Designing a minibinder against a DUF1292 domain protein

Let's begin with a tryptophan, the only one in our target, a DUF1292 domain-containing protein from Paenibacillus. It sits on a helix crowded with aspartates and glutamates, and our 71-residue minibinder lies against that helix. Every structure and binding outcome here is a computational prediction, with nothing measured.

The target: MNDNLVPVPLERLKETFGNEIELVAEDGRPEVYEIKAEFQLGPHVYASLQSAAMAKEQEVELFRVILSDSGEPQLETIEDDEEWELAAEAYDDLLFAGDEMP

The starting binder: SERERLYAAVVRGAGESDEAFIRALERLLRKGYDADRVIRRLRRLVMHYYPDKISEERFMELAERVRRRLQ

This is the structural model for those sequences.
């Protein structure tokens, strides 16, 4: 409970879909995203995804991971600003492995 | 998302020039997010990607300049 800011890595998305997942953009075109990380943060599970175009811009997209009624993982937009920032910081922690400046 | 694109623009700007960094940071902070949290996250990202382009001291100096400008 008191460590909601400590991400715990998960591999459920990769075990289900492999290293990549296809998402449909607003214009209806499919786009392939690499699954960069999946992690538990307190009561929620999050994922960071990145397309090749986003990688060039050092951009990563964050989603909440939920389970459908059938038990399949699904991605959900994080609409709450504070939740989004906490998830983003947690992803940064995993990316940097806690490597902080002195 | 727009927020992540704005963060990415600040990081890229820090790799280009002080002016590019300032311009991008100003756009992000005008969105009304928590400035302390935004700057804390950006410090870590910029120092990770461009430690040889901008010192942490210079980053904080420019970030505070933008904060004052927007107050």
């Amino acid at each position: 409970m008191n460590d909601n800011l400590v991400p715990v890595p998960l591999e459920r998305l990769k075990e289900t879909f492999g290293n990549e997942i296809e998402l449909v953009a607003e214009d209806g075109r499919p786009e392939v995203y690499e699954i960069k990380a999946e992690f538990q943060l307190g009561p929620h599970v999050y994922a960071s995804l990145q397309s090749a175009a986003m990688a060039k811009e050092q951009e990563v997209e964050l989603f909440r991971v939920i389970l459908s009624d059938s038990g399949e993982p699904q991605l959900e937009t994080i609409e709450d600003d504070e939740e989004w920032e906490l998830a983003a910081e947690a992803y940064d922690d995993l990316l940097f492995a806690g490597d902080e400046m002195p | 998302s727009e927020r992540e694109r704005l963060y990415a623009a600040v990081v890229r700007g820090a790799g280009e020039s002080d002016e590019a960094f300032i311009r991008a940071l100003e756009r992000l902070l005008r969105k009304g997010y928590d400035a302390d949290r935004v700057i804390r996250r950006l410090r870590r990202l910029v120092m990770h990607y461009y430690p040889d382009k901008i010192s942490e001291e210079r980053f904080m100096e420019l970030a505070e300049r933008v904060r004052r400008r927007l107050q």

That tryptophan is Trp84. The binder's first helix rests on it and on the target loop around Glu59, while its third helix runs toward target Phe96. Each round mutates the working design, the best so far. Mutations are always in the binder, and the partners I name belong to the target.

Round 1. We try methionine in place of Glu4, arginine in place of Tyr7, glutamine in place of Val11 and lysine in place of Glu56. Glu4 rests on target Glu59, Val60 and Trp84, and Tyr7 lies against Trp84 and hydrogen-bonds to Glu85. Val11 grazes Gln58; Glu56 has no lasting partner. Per the model, binding moves downward, and no reliable pose emerges. Losing the aromatic ring beside Trp84 is one plausible cause.

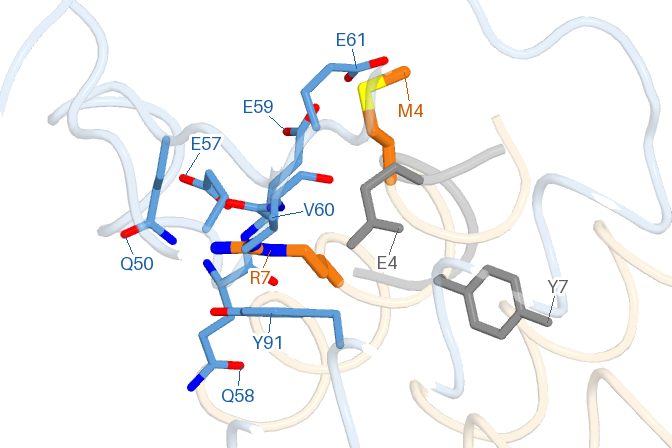
Methionine 4 and arginine 7 overlaid on the earlier pose near target Glu59, Val60 and Glu61, with old side chains gray, new ones orange and target residues blue. Throughout, dashed lines are the polar contacts of just the one model drawn; the discussion ignores those that don't recur across predictions.

Round 2. Next come asparagine in place of Arg40, glutamine in place of Arg41 and lysine in place of Met47. Arg40 forms a salt bridge with target Glu89, Arg41 bridges to Asp92 and touches Ala88, and Met47 has no regular contact. This variant is predicted to bind far less tightly than the working design. Its placement is uncertain, but neutral amides probably cannot replace two charge pairs.

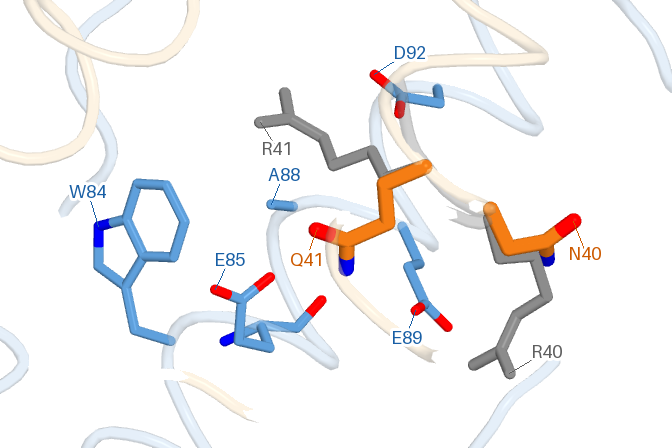
Asparagine 40 and glutamine 41 overlaid on the earlier pose, with target Ala88, Glu89 and Asp92.

Round 3. Now take glutamine in place of Arg40, and valine in place of Arg41, Leu45 and Tyr49. The arginines pair with target Glu89 and Asp92, Leu45 brushes Asp92 and Phe96, and Tyr49 brushes Leu95. Given these mutations, the model would expect greatly diminished binding, and it finds no convincing arrangement. The same two charges are gone, and valine, a poor helix former, may also unsettle the third helix.

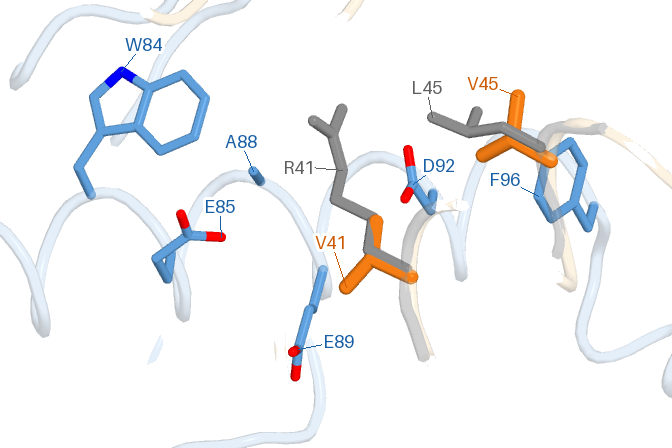
Valines 41 and 45 overlaid on the earlier pose, with target Ala88, Asp92 and Phe96.

Round 4. We put glutamine in place of Glu4, tyrosine in place of His48 and leucine in place of Tyr49. Glu4 sits against target Glu59, Val60 and Trp84, His48 against Phe96, and Tyr49 just reaches Leu95. Predicted binding moves upward, and this becomes the working design. Gln4 keeps those neighbors and adds a hydrogen bond to the Val60 backbone. Tyr48 spreads across Leu95, Phe96 and Asp99, hydrogen-bonding to the last, while Leu49 finds no stable partner. Both reduced charge repulsion and the larger ring could contribute.

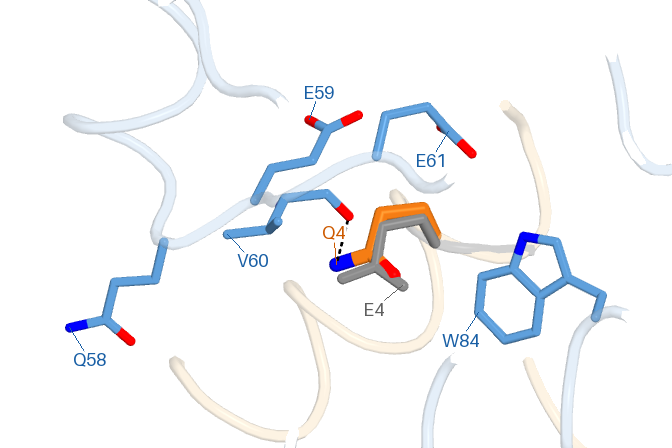
Glutamine in place of Glu4, with target Glu59, Val60 and Trp84.

Round 5. Here we have glutamate in place of Ile22, arginine in place of Lys31 and Leu45, and alanine in place of Tyr33. The first two make no sustained contact, Leu45 leans on target Asp92 and Phe96, and Tyr33 on Asp81. The variant is computed to bind more tightly, so all four carry forward. Arg45 forms a salt bridge with Asp92 and hydrogen-bonds to the Gln58 backbone. Arg31 grazes Asp81, Ala33 still touches it, and Glu22 stays uninvolved. Binder Asp34 gains a backbone hydrogen bond to Glu82, perhaps because alanine lets its loop approach, while Gln4 trades Val60 and Trp84 for Met54.

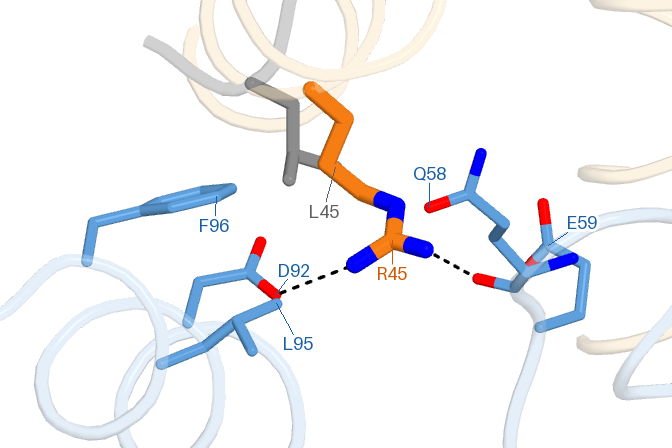
Arginine in place of Leu45, with target Gln58, Asp92 and Phe96.

Round 6. Consider aspartate in place of Gln4, valine in place of Ala8, tyrosine in place of Ala33 and leucine in place of Tyr50. Gln4 contacts target Met54 and Glu59, Ala8 skims Glu57 and Glu59, Ala33 meets Asp81, and Tyr50 hydrogen-bonds to the Glu57 backbone. The model expects sharply diminished binding and cannot settle on a pose. Aspartate puts negative charge beside Glu59, and leucine lacks tyrosine's hydroxyl; either might matter.

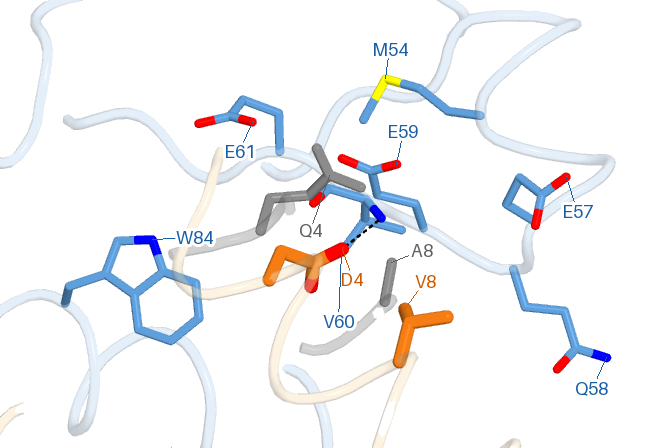
Aspartate 4 and valine 8, with target Met54, Glu57 and Glu59.

Round 7. We try leucine in place of both Gln4 and Tyr48, with histidine in place of Ala33. Gln4 touches target Met54 and Glu59, and Ala33 touches Asp81. Tyr48 covers Phe96, Asp99 and Met101, with a hydrogen bond to Asp99. Per the model, binding moves steeply downward, leaving no trustworthy pose. I suspect these partly polar surfaces suit the amide and the ring better than they suit leucine.

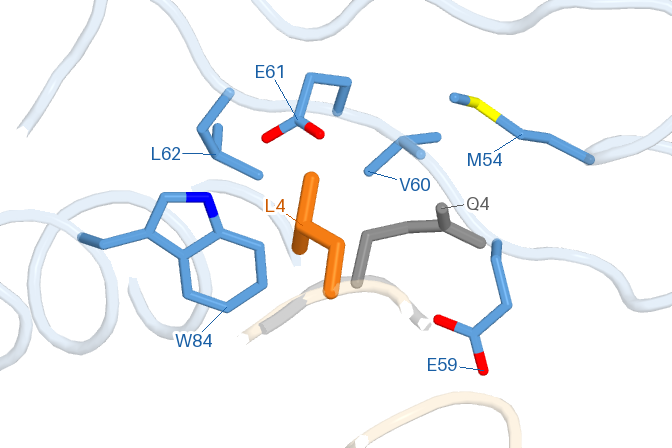
Leucine in place of Gln4, overlaid on the earlier pose, with target Met54, Glu59 and Trp84.

Round 8. Next are tyrosine in place of Arg31, glycine in place of Ala33 and asparagine in place of Tyr50. Arg31 skims target Asp81, Ala33 rests on it, and Tyr50 bonds to the Glu57 backbone. This variant is predicted to bind less tightly. Tyr31 still skims Asp81, but Gly33 and Asn50 lose their partners, and binder Asp34 loses its bond to Glu82. Glycine may loosen the loop, and asparagine is probably too short.

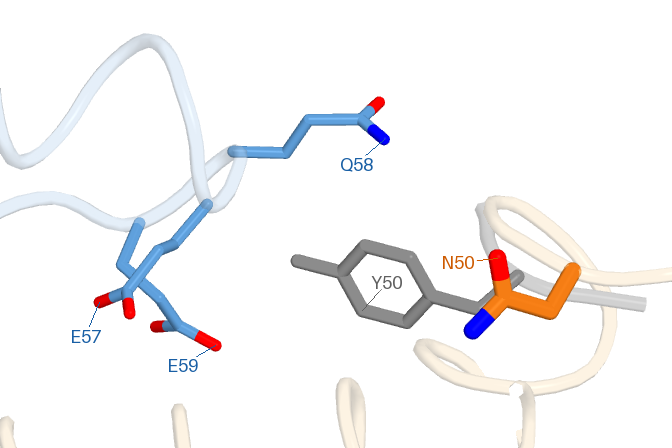
Asparagine in place of Tyr50, with target Glu57, Gln58 and Glu59.

Round 9. Take isoleucine in place of Glu2, glutamate in place of Gln4, isoleucine in place of Arg44 and alanine in place of Leu49. Glu2 has no regular partner, and Gln4 meets target Met54 and Glu59. Arg44 pairs with Asp93 and lies on Phe96, while Leu49 touches Gln58 and Phe96. Given these, expected binding is greatly diminished, with no dependable pose. Losing a salt bridge while thinning the cover over Phe96 is a likely cost.

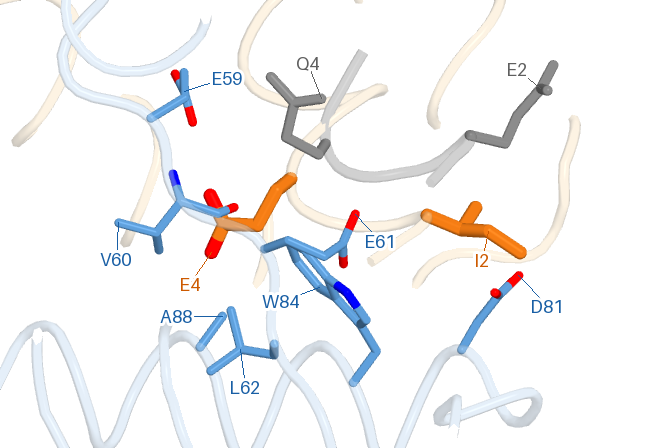
Isoleucine 2 and glutamate 4 overlaid on the earlier pose, with target Glu59, Glu61 and Trp84.

Round 10. We put glutamine in place of Tyr7, threonine in place of Val38, serine in place of Arg44 and glycine in place of Tyr50. Tyr7 contacts target Trp84 and Glu85, Val38 meets Glu85, Arg44 spans Asp93 and Phe96, and Tyr50 bonds to Glu57. Modelled binding moves far downward, and the placement becomes unreliable. Three large contact residues shrink together, so we cannot single one out.

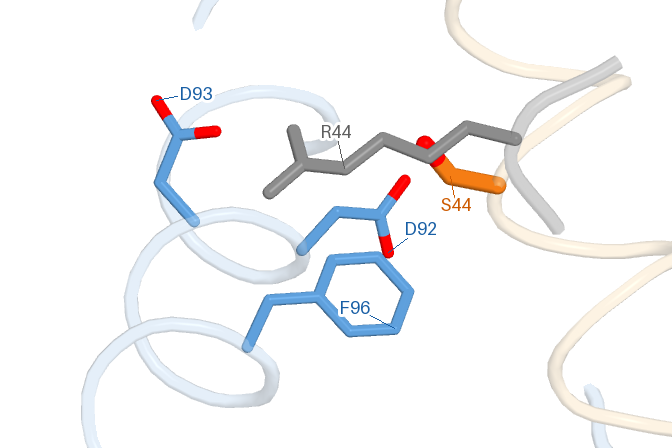
Serine in place of Arg44, with target Asp92, Asp93 and Phe96.

Round 11. This time we have alanine in place of Gly13, a first-helix residue with no lasting target contact. The variant is predicted to bind more tightly and becomes the working design. Ala13 has no such contact either, so the interface does not explain the gain. Alanine favors helices much more than glycine does, and it may steady the helix that faces Trp84.

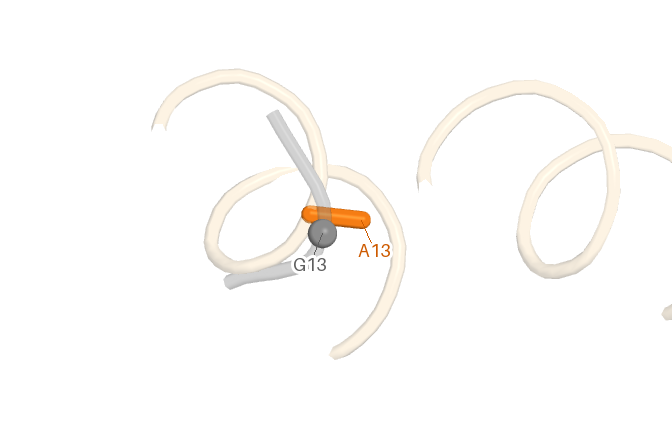
Alanine in place of Gly13, with no target residue close enough to draw.

Round 12. Now come arginine in place of Ala8 and Glu56, tyrosine in place of Arg37 and leucine in place of Tyr50. Ala8 touches target Glu59, and Glu56 grazes Pro102. Arg37 bridges to Asp3 and Glu89 and rests on Leu86, while Tyr50 contacts Glu57 and Gln58. The model would expect much diminished binding and offers no firm pose. Net charge becomes more positive, which suggests that where an arginine sits matters more than overall charge.

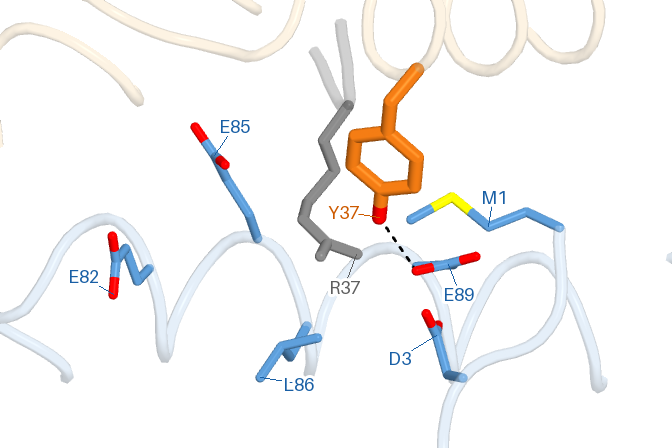
Tyrosine in place of Arg37, with target Asp3, Leu86 and Glu89.

Round 13. We try asparagine in place of Ser1 and Asp34, tyrosine in place of Gly32 and tryptophan in place of Arg44. Ser1 hydrogen-bonds to target Glu61, Gly32 skims Asp81, Asp34 bonds through its backbone to Glu82, and Arg44 contacts Asp92, Asp93 and Phe96. Predicted binding moves sharply downward, without a credible pose. Tryptophan cannot form the salt bridge to Asp93, and replacing glycine may strain the loop.

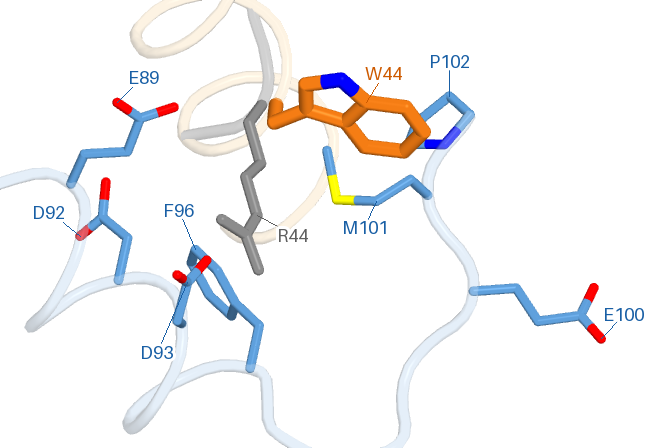
Tryptophan in place of Arg44, overlaid on the earlier pose, with target Asp92, Asp93 and Phe96.

Round 14. Consider lysine in place of Arg31, tyrosine in place of Arg37, threonine in place of Arg43 and arginine in place of Glu56. Arg31 now pairs with target Asp81, and Arg37 with Asp3 and Glu89. Arg43 has no steady partner, and Glu56 brushes Pro102. This variant is computed to bind far less tightly, and its position is unresolved. As in round 12, the loss of Arg37's salt bridges is a suspect, though both rounds also introduce Arg56.

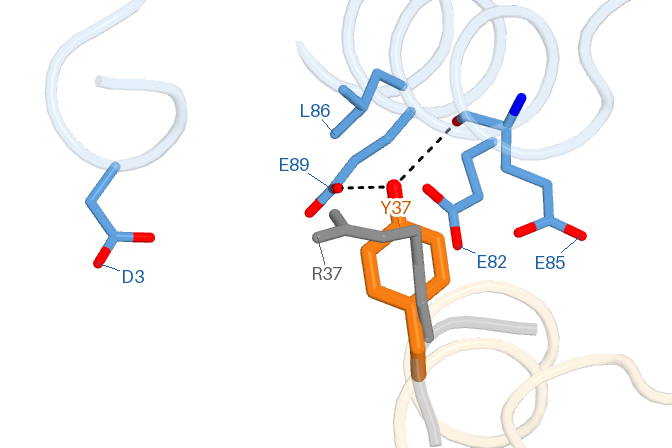
Tyrosine in place of Arg37, with target Asp3, Glu85 and Glu89.

Round 15. Here are valine in place of Ser1 and Glu56, methionine in place of Arg45 and tryptophan in place of Tyr48. Ser1 bonds to target Glu61, Glu56 brushes Pro102, and Arg45 engages Gln58 and Asp92. Tyr48 lies on Phe96, Asp99 and Pro102 and bonds to the Glu100 backbone. The model would expect improved binding, so all four carry forward. Trp48 lies across Phe96, Asp99, Glu100 and Met101. Val1 keeps the backbone bond to Glu61, Met45 only grazes Asp92, and Val56 has no regular contact. Binder Leu49 gains a backbone bond to Gln58. The broader ring may help, as may removing a negative charge, and Arg45's salt bridge appears dispensable here.

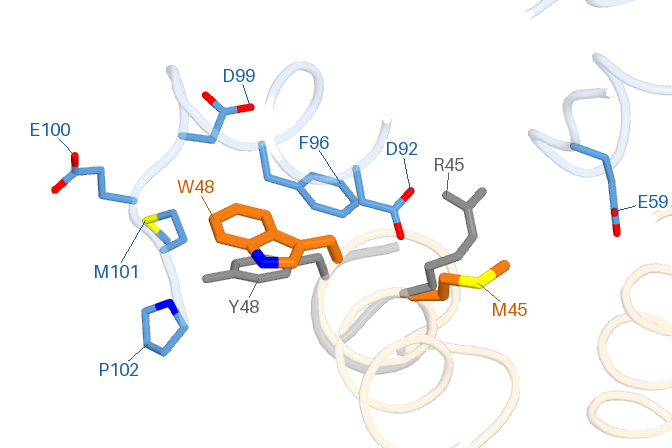
Tryptophan 48 and methionine 45, with target Asp92, Phe96, Asp99 and Met101.

Round 16. Take leucine in place of Arg3 and Ala33, and arginine in place of Ala8 and Trp48. Arg3 lies on target Trp84 and bridges to Asp81 and Glu85. Ala8 skims Glu59, Ala33 meets Asp81 and Glu82, and Trp48 covers Phe96 and the tail beyond it. Per the model, binding moves far downward, with no reliable pose. The new arginines presumably cannot make up for the lost salt bridges and ring.

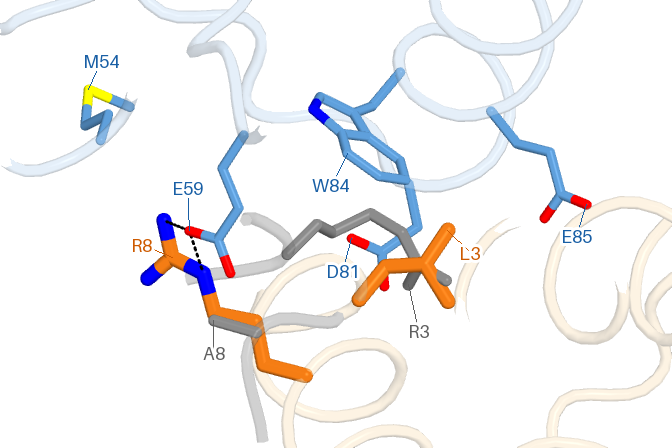
Leucine 3 and arginine 8, with target Glu59, Asp81, Trp84 and Glu85.

Round 17. We put serine in place of Arg31, lysine in place of Arg41 and Arg44, and phenylalanine in place of Tyr50. The arginines pair with target Asp81, Asp92 and Asp93 respectively, and Tyr50 bonds to the Glu57 backbone. The variant is predicted to bind much less tightly, and no clear pose forms. Lysine keeps the charge but lacks arginine's flat, multiply hydrogen-bonding tip, which may matter, as may the missing charge at 31 and hydroxyl at 50.

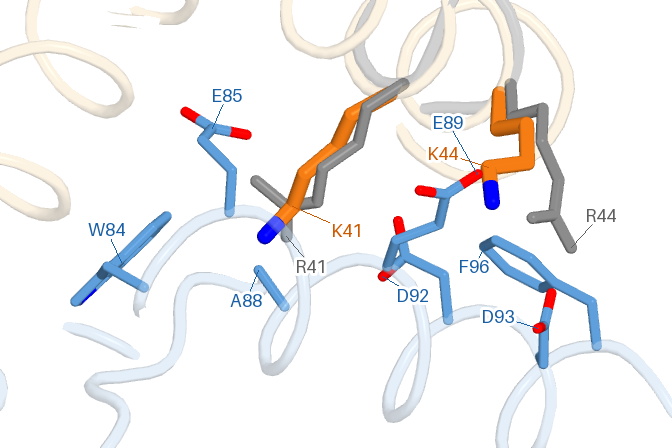
Lysines 41 and 44 overlaid on the earlier pose, with target Asp92, Asp93 and Phe96.

Round 18. We try arginine in place of Tyr7 and Val38, tyrosine in place of Trp48 and phenylalanine in place of Leu49. Tyr7 contacts target Trp84 and Glu85, Val38 meets Glu85, Trp48 covers Phe96 through to Met101, and Leu49 touches Gln58 and Phe96. Given these, expected binding is greatly diminished, and the pose is undetermined. Tyr48 served earlier designs well, so I lean toward crowding near Glu85 or the loss of Tyr7.

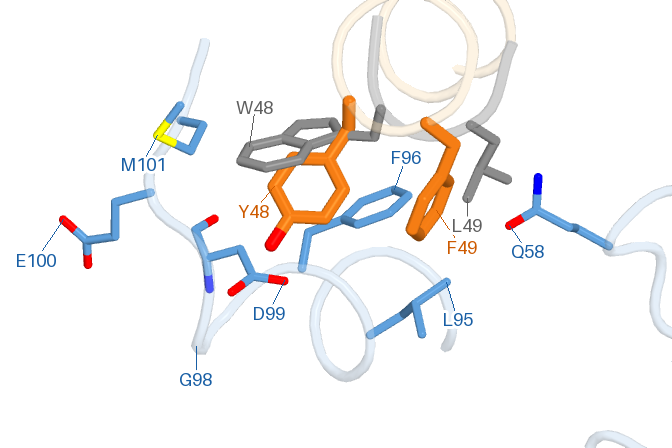
Tyrosine 48 and phenylalanine 49 overlaid on the earlier pose, with target Gln58, Phe96 and Asp99.

The best design overall comes from round 15 and includes the surviving mutations from rounds 4, 5 and 11. It is predicted to bind far better than the start, with a confidently modelled interface.

Its sequence: VERQRLYAAVVRAAGESDEAFERALERLLRRGADADRVIRRLRRMVMWLYPDKISVERFMELAERVRRRLQ

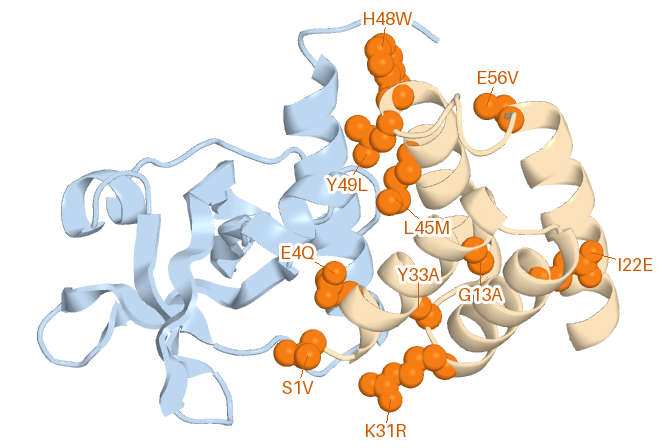
The final complex, with the target pale blue, the binder pale orange and side chains that differ from the start as orange spheres.

So what does this target want? Most mutations came in groups, so the case for individual positions is tentative. The predictions favor arginines placed to meet its acids: binder Arg3 at target Asp81 and Glu85, Arg31 at Asp81, Arg37 at Asp3 and Glu89, Arg40 at Glu89, Arg41 at Asp92 and Arg44 at Asp93. They also favor three binder aromatics: Tyr7 against Trp84, a broad ring such as tryptophan at 48 over Phe96, and Tyr50 with its hydroxyl available to the Glu57 backbone. Elsewhere in the binder they prefer neutral, polar glutamine at 4, small alanine at 33 and helix-friendly alanine at 13. They disfavor acids at binder position 4, stripping away those rings, and trading well-placed arginines for neutral residues or for positive charge somewhere else.